Redesigning a three-helix minibinder against the ribonuclease Y HD domain

The target is the HD domain of ribonuclease Y from Chloroflexus aurantiacus, a bacterial enzyme that cuts RNA. The site poses a mixed chemical problem. Its middle is greasy, built from target residues M15, L19, V80, F83, L84, I86, A87, A90 and I91. Around that lie acidic residues, E7, E18, E76 and E81, along with exposed backbone near S92. A binder has to cover the grease and also find suitable partners for the charge and the polar backbone.

Target sequence: VLQHSLECALLAAHMAAELGANVNIAKTAALLHDIGKAVDHEVQGPHALIGAEIARRLGRSAAIVHAIAAHHYDEEPQTVEAFLVIAADAISGA

The starting binder has 72 residues. Helix 1 runs along target residues E7 to E18, helix 2 faces F83 to I91, and helix 3 lies over L19, V80, F83 and A87.

Starting binder: MFKYPSPTTKILVKTARAKYKGDEKKLKEAIKIYRDIVKNFKEFIKKSPDTEENKLLTKLVRLLTSLIRLLQ

Here is the predicted structure of the unmutated complex.
């Protein structure tokens, strides 16, 4: 999980810079995208939505929270940064 | 310009090749996943043409298409 998350953050940052998207939003959302997998089995639901709620409670911006929530389409992607997380996740091969 | 990979495209290719080094079958499966993602992103572009987000998403599709071509 950690190595994958670091790779995703690196890939998302490079792609965001190339496109002219928001590098910090893409990088941070990619880094944190799977934090919902770290919770106890008692917490039910898609890890993307669980992780987005954790990020929100930790004070991450709405744009970062959205990109985490949307990376498995549990919330419809509305920003290029959300799509960047999807792409980075796939390339890293989690 | 599109005939030559961007620095970012080179990073993506290197990452994918390192991930599946020595496992051609898994690389082919990954390429299929990348193609599916490109298809989905193109469908989103069709829903909301002419937005700034769609311009950036179009650039992302081009980047991923270059990745796929170089991995094949």
């Amino acid at each position: 999980v950690l190595q994958h998350s670091l790779e995703c953050a690196l890939l998302a940052a490079h792609m965001a810079a190339e496109l002219g998207a928001n590098v910090n939003i893409a990088k941070t959302a990619a880094l944190l995208h799977d934090i919902g997998k770290a919770v106890d089995h008692e917490v039910q639901g898609p890890h993307a939505l669980i992780g987005a709620e954790i990020a929100r409670r930790l004070g991450r911006s709405a744009a970062i929270v959205h990109a985490i929530a949307a990376h498995h389409y549990d919330e419809e992607p509305q920003t290029v940064e959300a799509f960047l997380v999807i792409a980075a996740d796939a390339i890293s091969g989690a | 310009m599109f005939k030559y990979p961007s620095p970012t495209t080179k990073i993506l290719v290197k990452t994918a090749r390192a991930k599946y080094k020595g496992d051609e079958k898994k690389l082919k499966e990954a390429i299929k996943i990348y193609r599916d993602i490109v298809k989905n992103f193109k469908e989103f572009i069709k829903k909301s043409p002419d937005t700034e987000e769609n311009k950036l998403l179009t650039k992302l599709v081009r980047l991923l298409t270059s990745l796929i071509r170089l991995l094949q």

Nothing here was tested at the bench: the structures and the outcomes alike are computed. Each variant is compared with the current lead, which at first is the starting binder.

1. The first variant combined L to Y at position 12, K to D at position 19, F to W at position 44 and L to K at position 67. It is expected to be a much weaker binder, so the lead stayed as it was. K19, on helix 1, had formed a salt bridge with target E7 and an H-bond to the backbone of S92; D19 held neither. L67 had rested on I91, and K67 lost that contact. Y12 did gain an H-bond to H14, while W44 kept P77 and F83 but lost Y73 and E76. The binder also shifted in the model, so no single mutation can be blamed, though an acid near E7 probably didn't help.

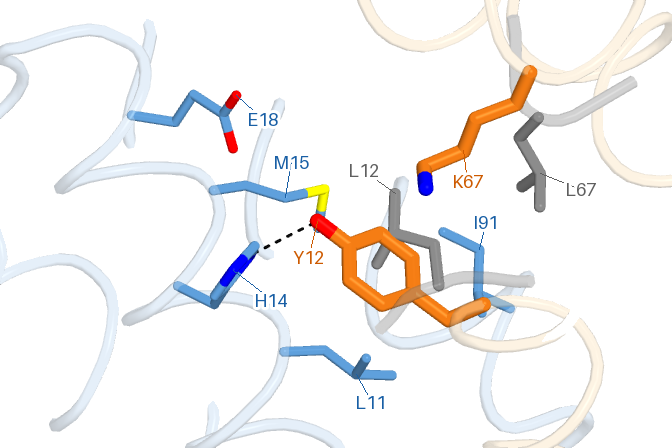
L12Y and L67K with target residues L11, H14, M15, E18 and I91; the old side chains are gray, the new ones orange and the target blue. Each close-up shows one of several predicted models, with close polar atoms joined by dashes; the text counts only contacts that most of the models share.

2. Next came a single mutation, E to L at position 53, near the start of helix 3. This variant is expected to be a stronger binder, and it became the current lead. E53 had touched T79 and formed an H-bond to the backbone of V80, but it also sat close to E81, another acid. L53 gave up the H-bond and lay against both T79 and V80. A likely reason for the gain is that like charges no longer met and a greasy side chain now covered a greasy neighbor.

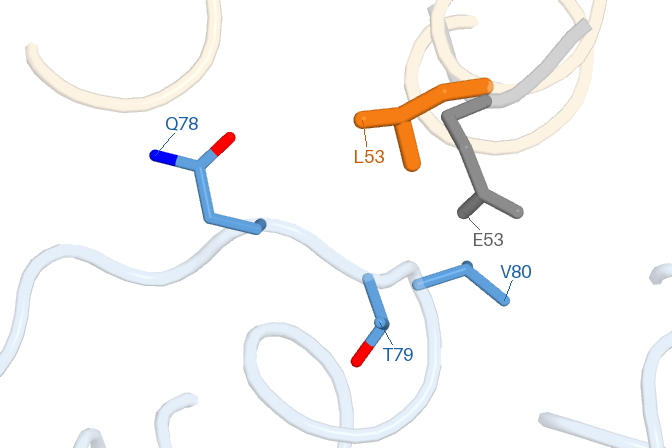
E53L beside target residues Q78, T79 and V80.

3. K to R at position 19 was tried alone on helix 1. The variant is expected to bind about as well as the current lead, which was kept. K19 paired with E7 and reached the backbone of S92, and R19 did both as well, losing only some packing against S92. Both side chains are positively charged, which probably explains why so little changed.

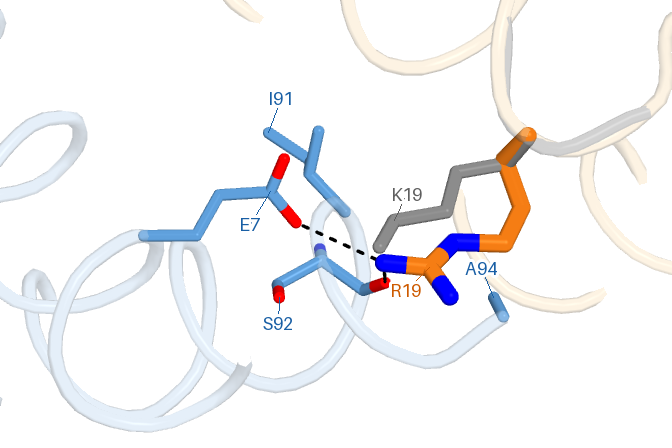
K19R with target residues E7, I91, S92 and A94.

4. The mutation here was K to R at position 47, on helix 2. Predicted affinity was essentially unchanged, and K47 stayed in the lead. K47 had no lasting contact with the target, whereas R47 formed a salt bridge with E76. The new pairing had no visible payoff, perhaps because a salt bridge at an exposed edge adds little.

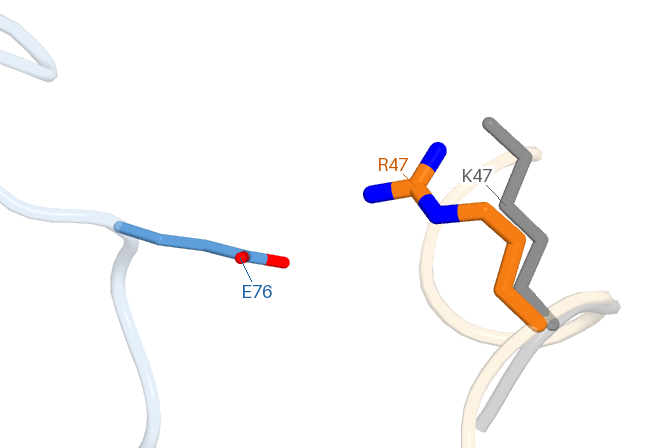
K47R and target residue E76.

5. I to E at position 33, also on helix 2, came next. It is expected to be neither a stronger nor a weaker binder, and the lead was kept. I33 only grazed target A90, and E33 did the same. With so slight a contact, even a swap from greasy to charged seems to have had little to disturb.

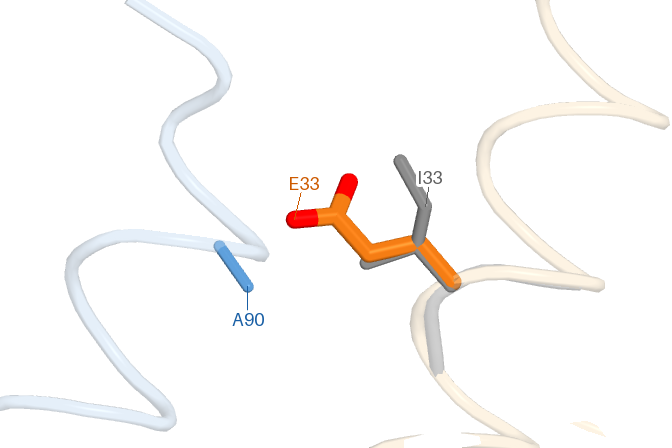
I33E near target residue A90.

6. On helix 3, K to R was tried at position 59. The variant is predicted to be on a par with the current lead, so K59 remained for now. K59 had lain along L19. R59 kept that contact and added H-bonds to the backbone of E18 and L19, while the neighboring L56 lost its own contact with L19. The gain and the loss may roughly have cancelled.

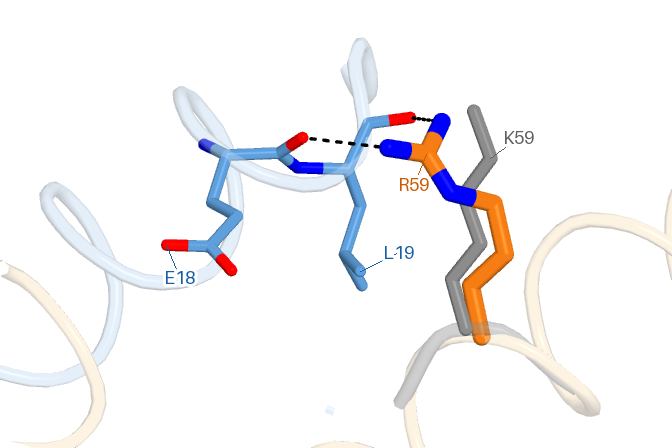
K59R with target residues E18 and L19.

7. This variant carried K to T at position 19, L to N at position 56, L to I at position 57 and L to M at position 64. It is expected to be a weaker binder, and the lead did not change. T19 lost the salt bridge with E7 and the H-bond to S92, keeping only glancing contacts. N56 held V80 but let go of L19. I57 still met F83, and M64 moved from A87 to I91. The loss of charge at position 19 and the polar group at position 56 are both plausible causes, but the group can't be split.

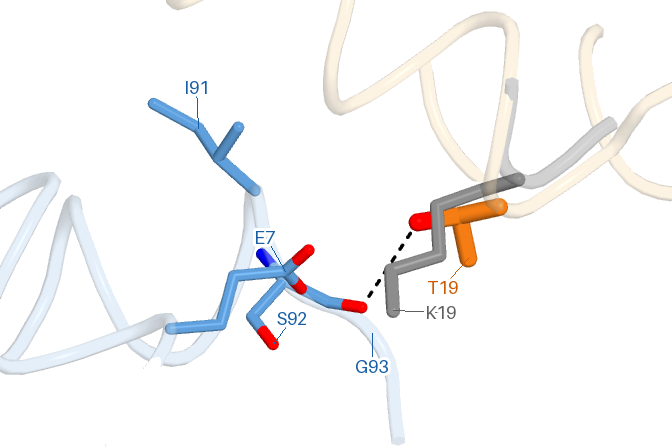
K19T with target residues E7, I91, S92 and G93.

8. Y to E at position 34, F to V at position 41, L to F at position 60 and L to D at position 64 were made together. The result is expected to be a weaker binder than the current lead, which was retained. E34 touched A87 and I91 but not A90. V41 kept F83 and lost I86, F60 exchanged F83 for A87, and D64 merely brushed A87. Two new acids against a greasy surface are a reasonable suspicion, though the contributions can't be separated.

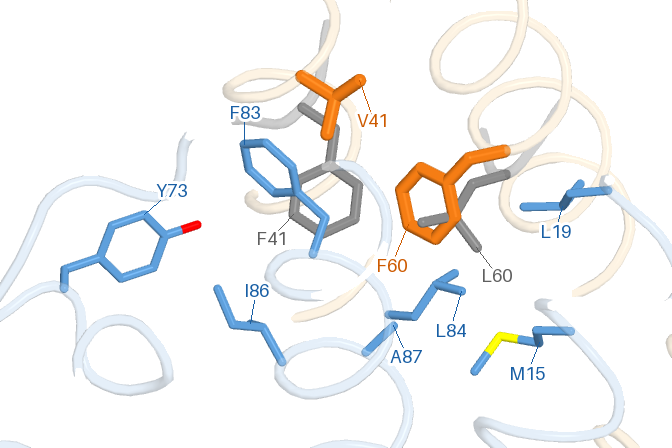
L60F and F41V with target residues M15, L19, Y73, F83, L84, I86 and A87.

9. Position 34 was then tested by itself, with Y to V. The variant is expected to be a weaker binder, so Y34 stayed. On helix 2, Y34 had lain across A90 and I91, and V34 only skimmed them. New contacts from L12 to L11 and from I37 to I86 did not make up the difference. Here the effect belongs to one mutation, and the likely reason is size: valine is too small to cover what the tyrosine ring covered.

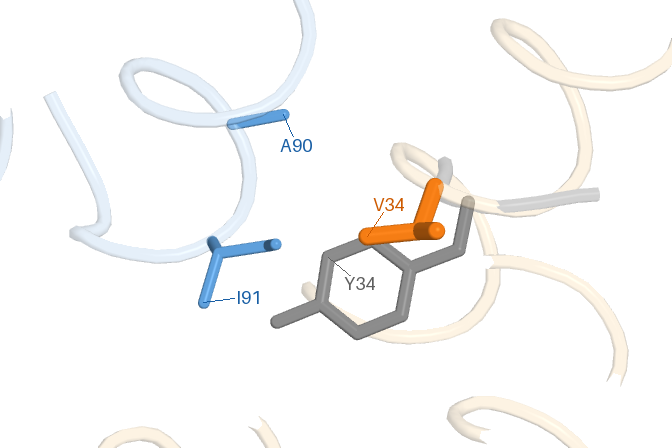
Y34V beside target residues A90 and I91.

10. In the loop before helix 1, S was changed to A at position 6. Little change in binding is predicted, and the lead kept S6. The serine had formed an H-bond to target E18, which A6 could only graze. That H-bond appears to be worth little, perhaps because T8 also bonds to E18.

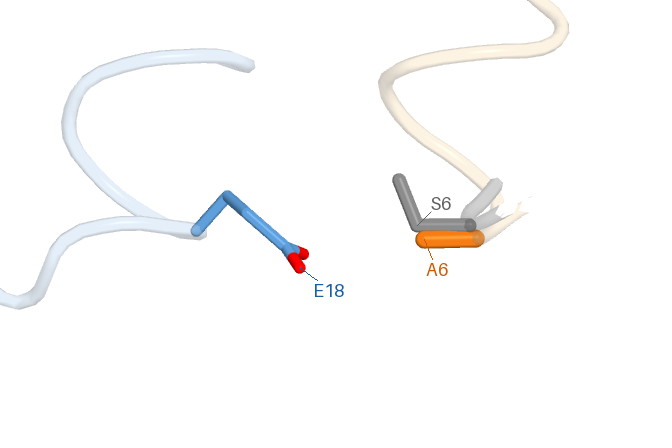
S6A and target residue E18.

11. Four mutations came together: Y to H at position 34, L to F at position 56, L to I at position 57 and L to A at position 60. This variant is expected to be a much weaker binder, and the lead stood. H34 still touched A90 and I91, I57 still met F83, and F56 even added G20 to L19 and V80. The clear loss was at position 60, on helix 3, where leucine had covered L19, F83 and L84 and alanine held nothing steadily. That gap is the likeliest cause, but it wasn't tested alone.

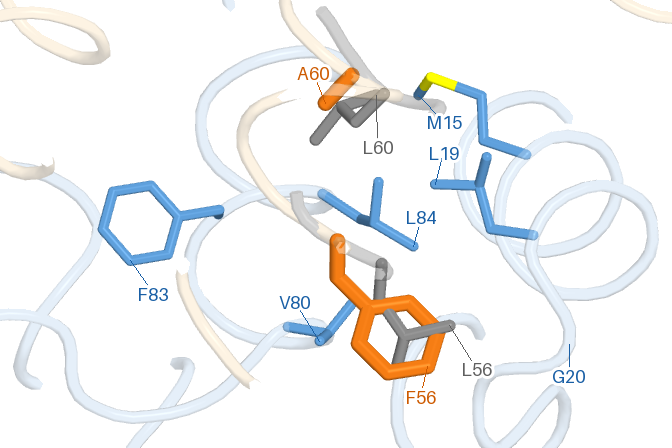
L56F and L60A with target residues M15, L19, G20, V80, F83 and L84.

12. Another group followed: Y to F at position 20, L to F at position 57, L to I at position 63 and L to A at position 64. It is expected to be a much weaker binder, so none of it was kept. In the lead, L57 met F83, L63 met M15 and L64 met A87, while Y20 only brushed G93. The model could not place this variant dependably on the target, so there are no new contacts to interpret and the cause stays open.

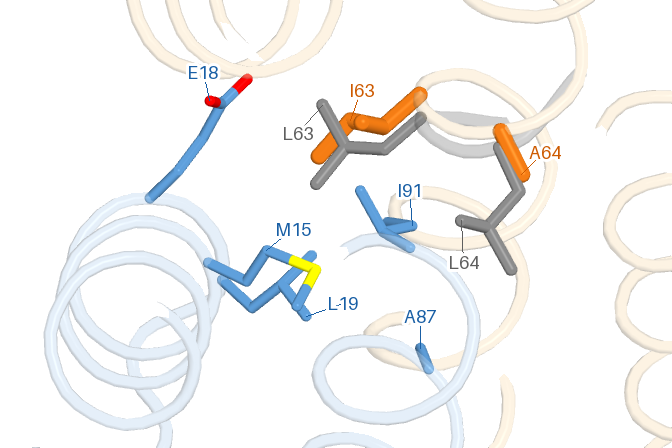
L63I and L64A with target residues M15, E18, L19, A87 and I91.

13. Position 33 was revisited with I to L. The variant is predicted to match the current lead, which did not change. L33 settled more firmly against A90 than I33 had. Since the two side chains are equally greasy and A90 is small, there was probably little to win.

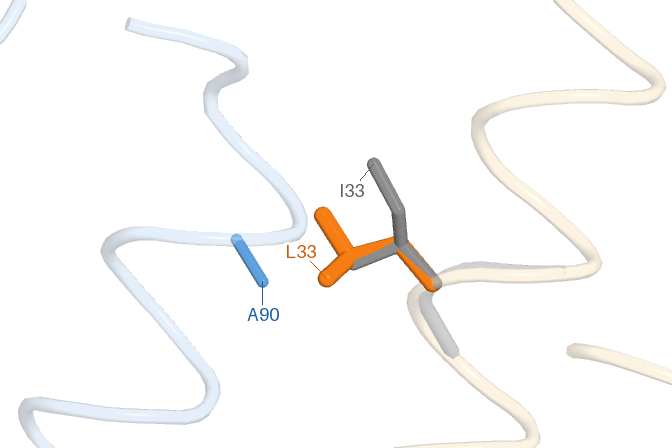
I33L beside target residue A90.

14. Position 6 also came up again, this time as S to L. No real difference in affinity is expected, and S6 was kept. L6 rested against E18 in place of the serine's H-bond. Like the alanine before it, this suggests that the loop position tolerates change.

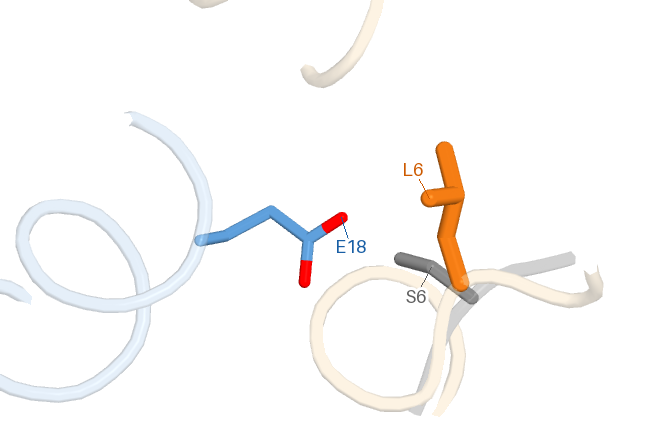
S6L and target residue E18.

15. The next variant joined I to T at position 11, L to A at position 12, L to F at position 56 and L to I at position 60. It is expected to be a much weaker binder, and the lead was unchanged. T11 only brushed H14, and A12 kept I91 but lost M15. I60 held L19, F83 and L84, and F56 added G20. The visible losses are therefore on helix 1, where smaller side chains probably left grease uncovered, although the four were never separated.

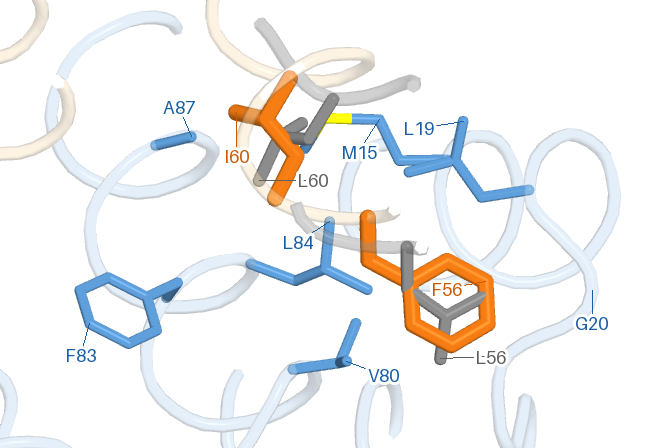
L60I and L56F with target residues M15, L19, G20, V80, F83, L84 and A87.

16. L to I at position 63, on helix 3, was tried alone. It is expected to bind about equally well, so L63 stayed. The leucine had sat on M15, and I63 turned to E18, while L12 picked up L11. The similar size and greasiness of the two side chains may explain the even result.

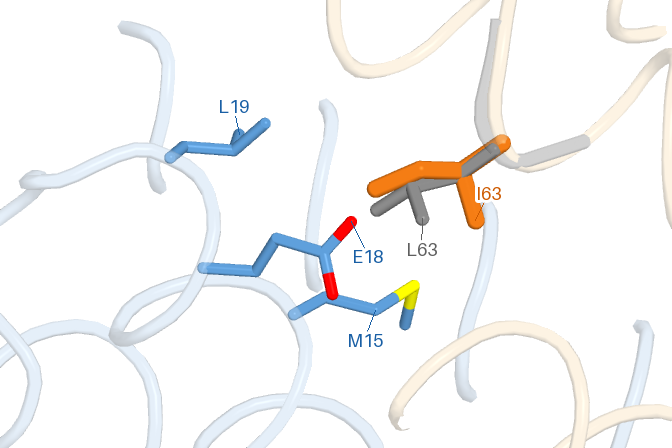
L63I with target residues M15, E18 and L19.

17. The last variant combined K to M at position 3, A to V at position 16, F to H at position 44 and K to R at position 59. It is expected to be a stronger binder, and all four mutations joined the lead. F44 had sat on F83; H44 kept that contact and added both packing and an H-bond to E76. R59 bonded to the backbone of L19, V16 just reached I91, and M3 touched nothing steadily. L53 also spread onto Q78 and F83. H44 offers the clearest new contact, perhaps because it is both aromatic and polar, but the credit belongs to the group.

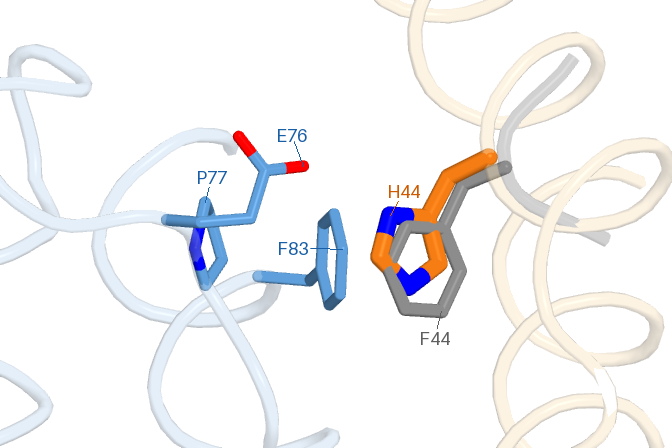
F44H with target residues E76, P77 and F83.

The best design overall is this last variant, which carries E53L, K3M, A16V, F44H and K59R. It is expected to be a far stronger binder than the starting design.

Final binder: MFMYPSPTTKILVKTVRAKYKGDEKKLKEAIKIYRDIVKNFKEHIKKSPDTELNKLLTRLVRLLTSLIRLLQ

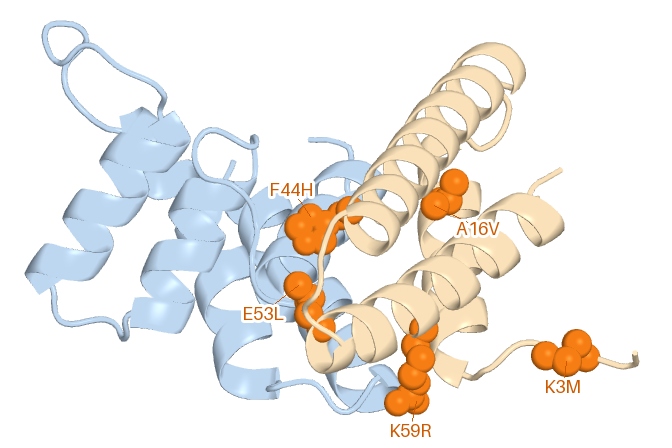
The whole final complex, with the target pale blue, the binder pale orange and the side chains that differ from the start as orange spheres.

What the predictions favor is a binder that covers the greasy middle and answers the acids at its rim. On helix 3, position 53 wants a greasy side chain over T79 and V80, not an acid near E81. Leucines at 56, 57, 60 and 64 cover L19, V80, F83, L84 and A87. Every variant that altered them did worse, but always in a group, so keeping them is prudent rather than proven. Position 63 accepts leucine or isoleucine.

On helix 2, position 34 needs a broad side chain such as tyrosine over A90 and I91, since valine alone cost affinity. Position 44 suits an aromatic side chain against F83, and histidine, which also reaches E76, came with a gain. On helix 1, position 19 wants a positive charge for E7, whether lysine or arginine, and L12 is best left over M15 and I91.

Positions 6, 33 and 47 made little difference, so they are poor places to look for affinity. The things to avoid are acids facing E7 or E81, and small or charged side chains over the greasy middle.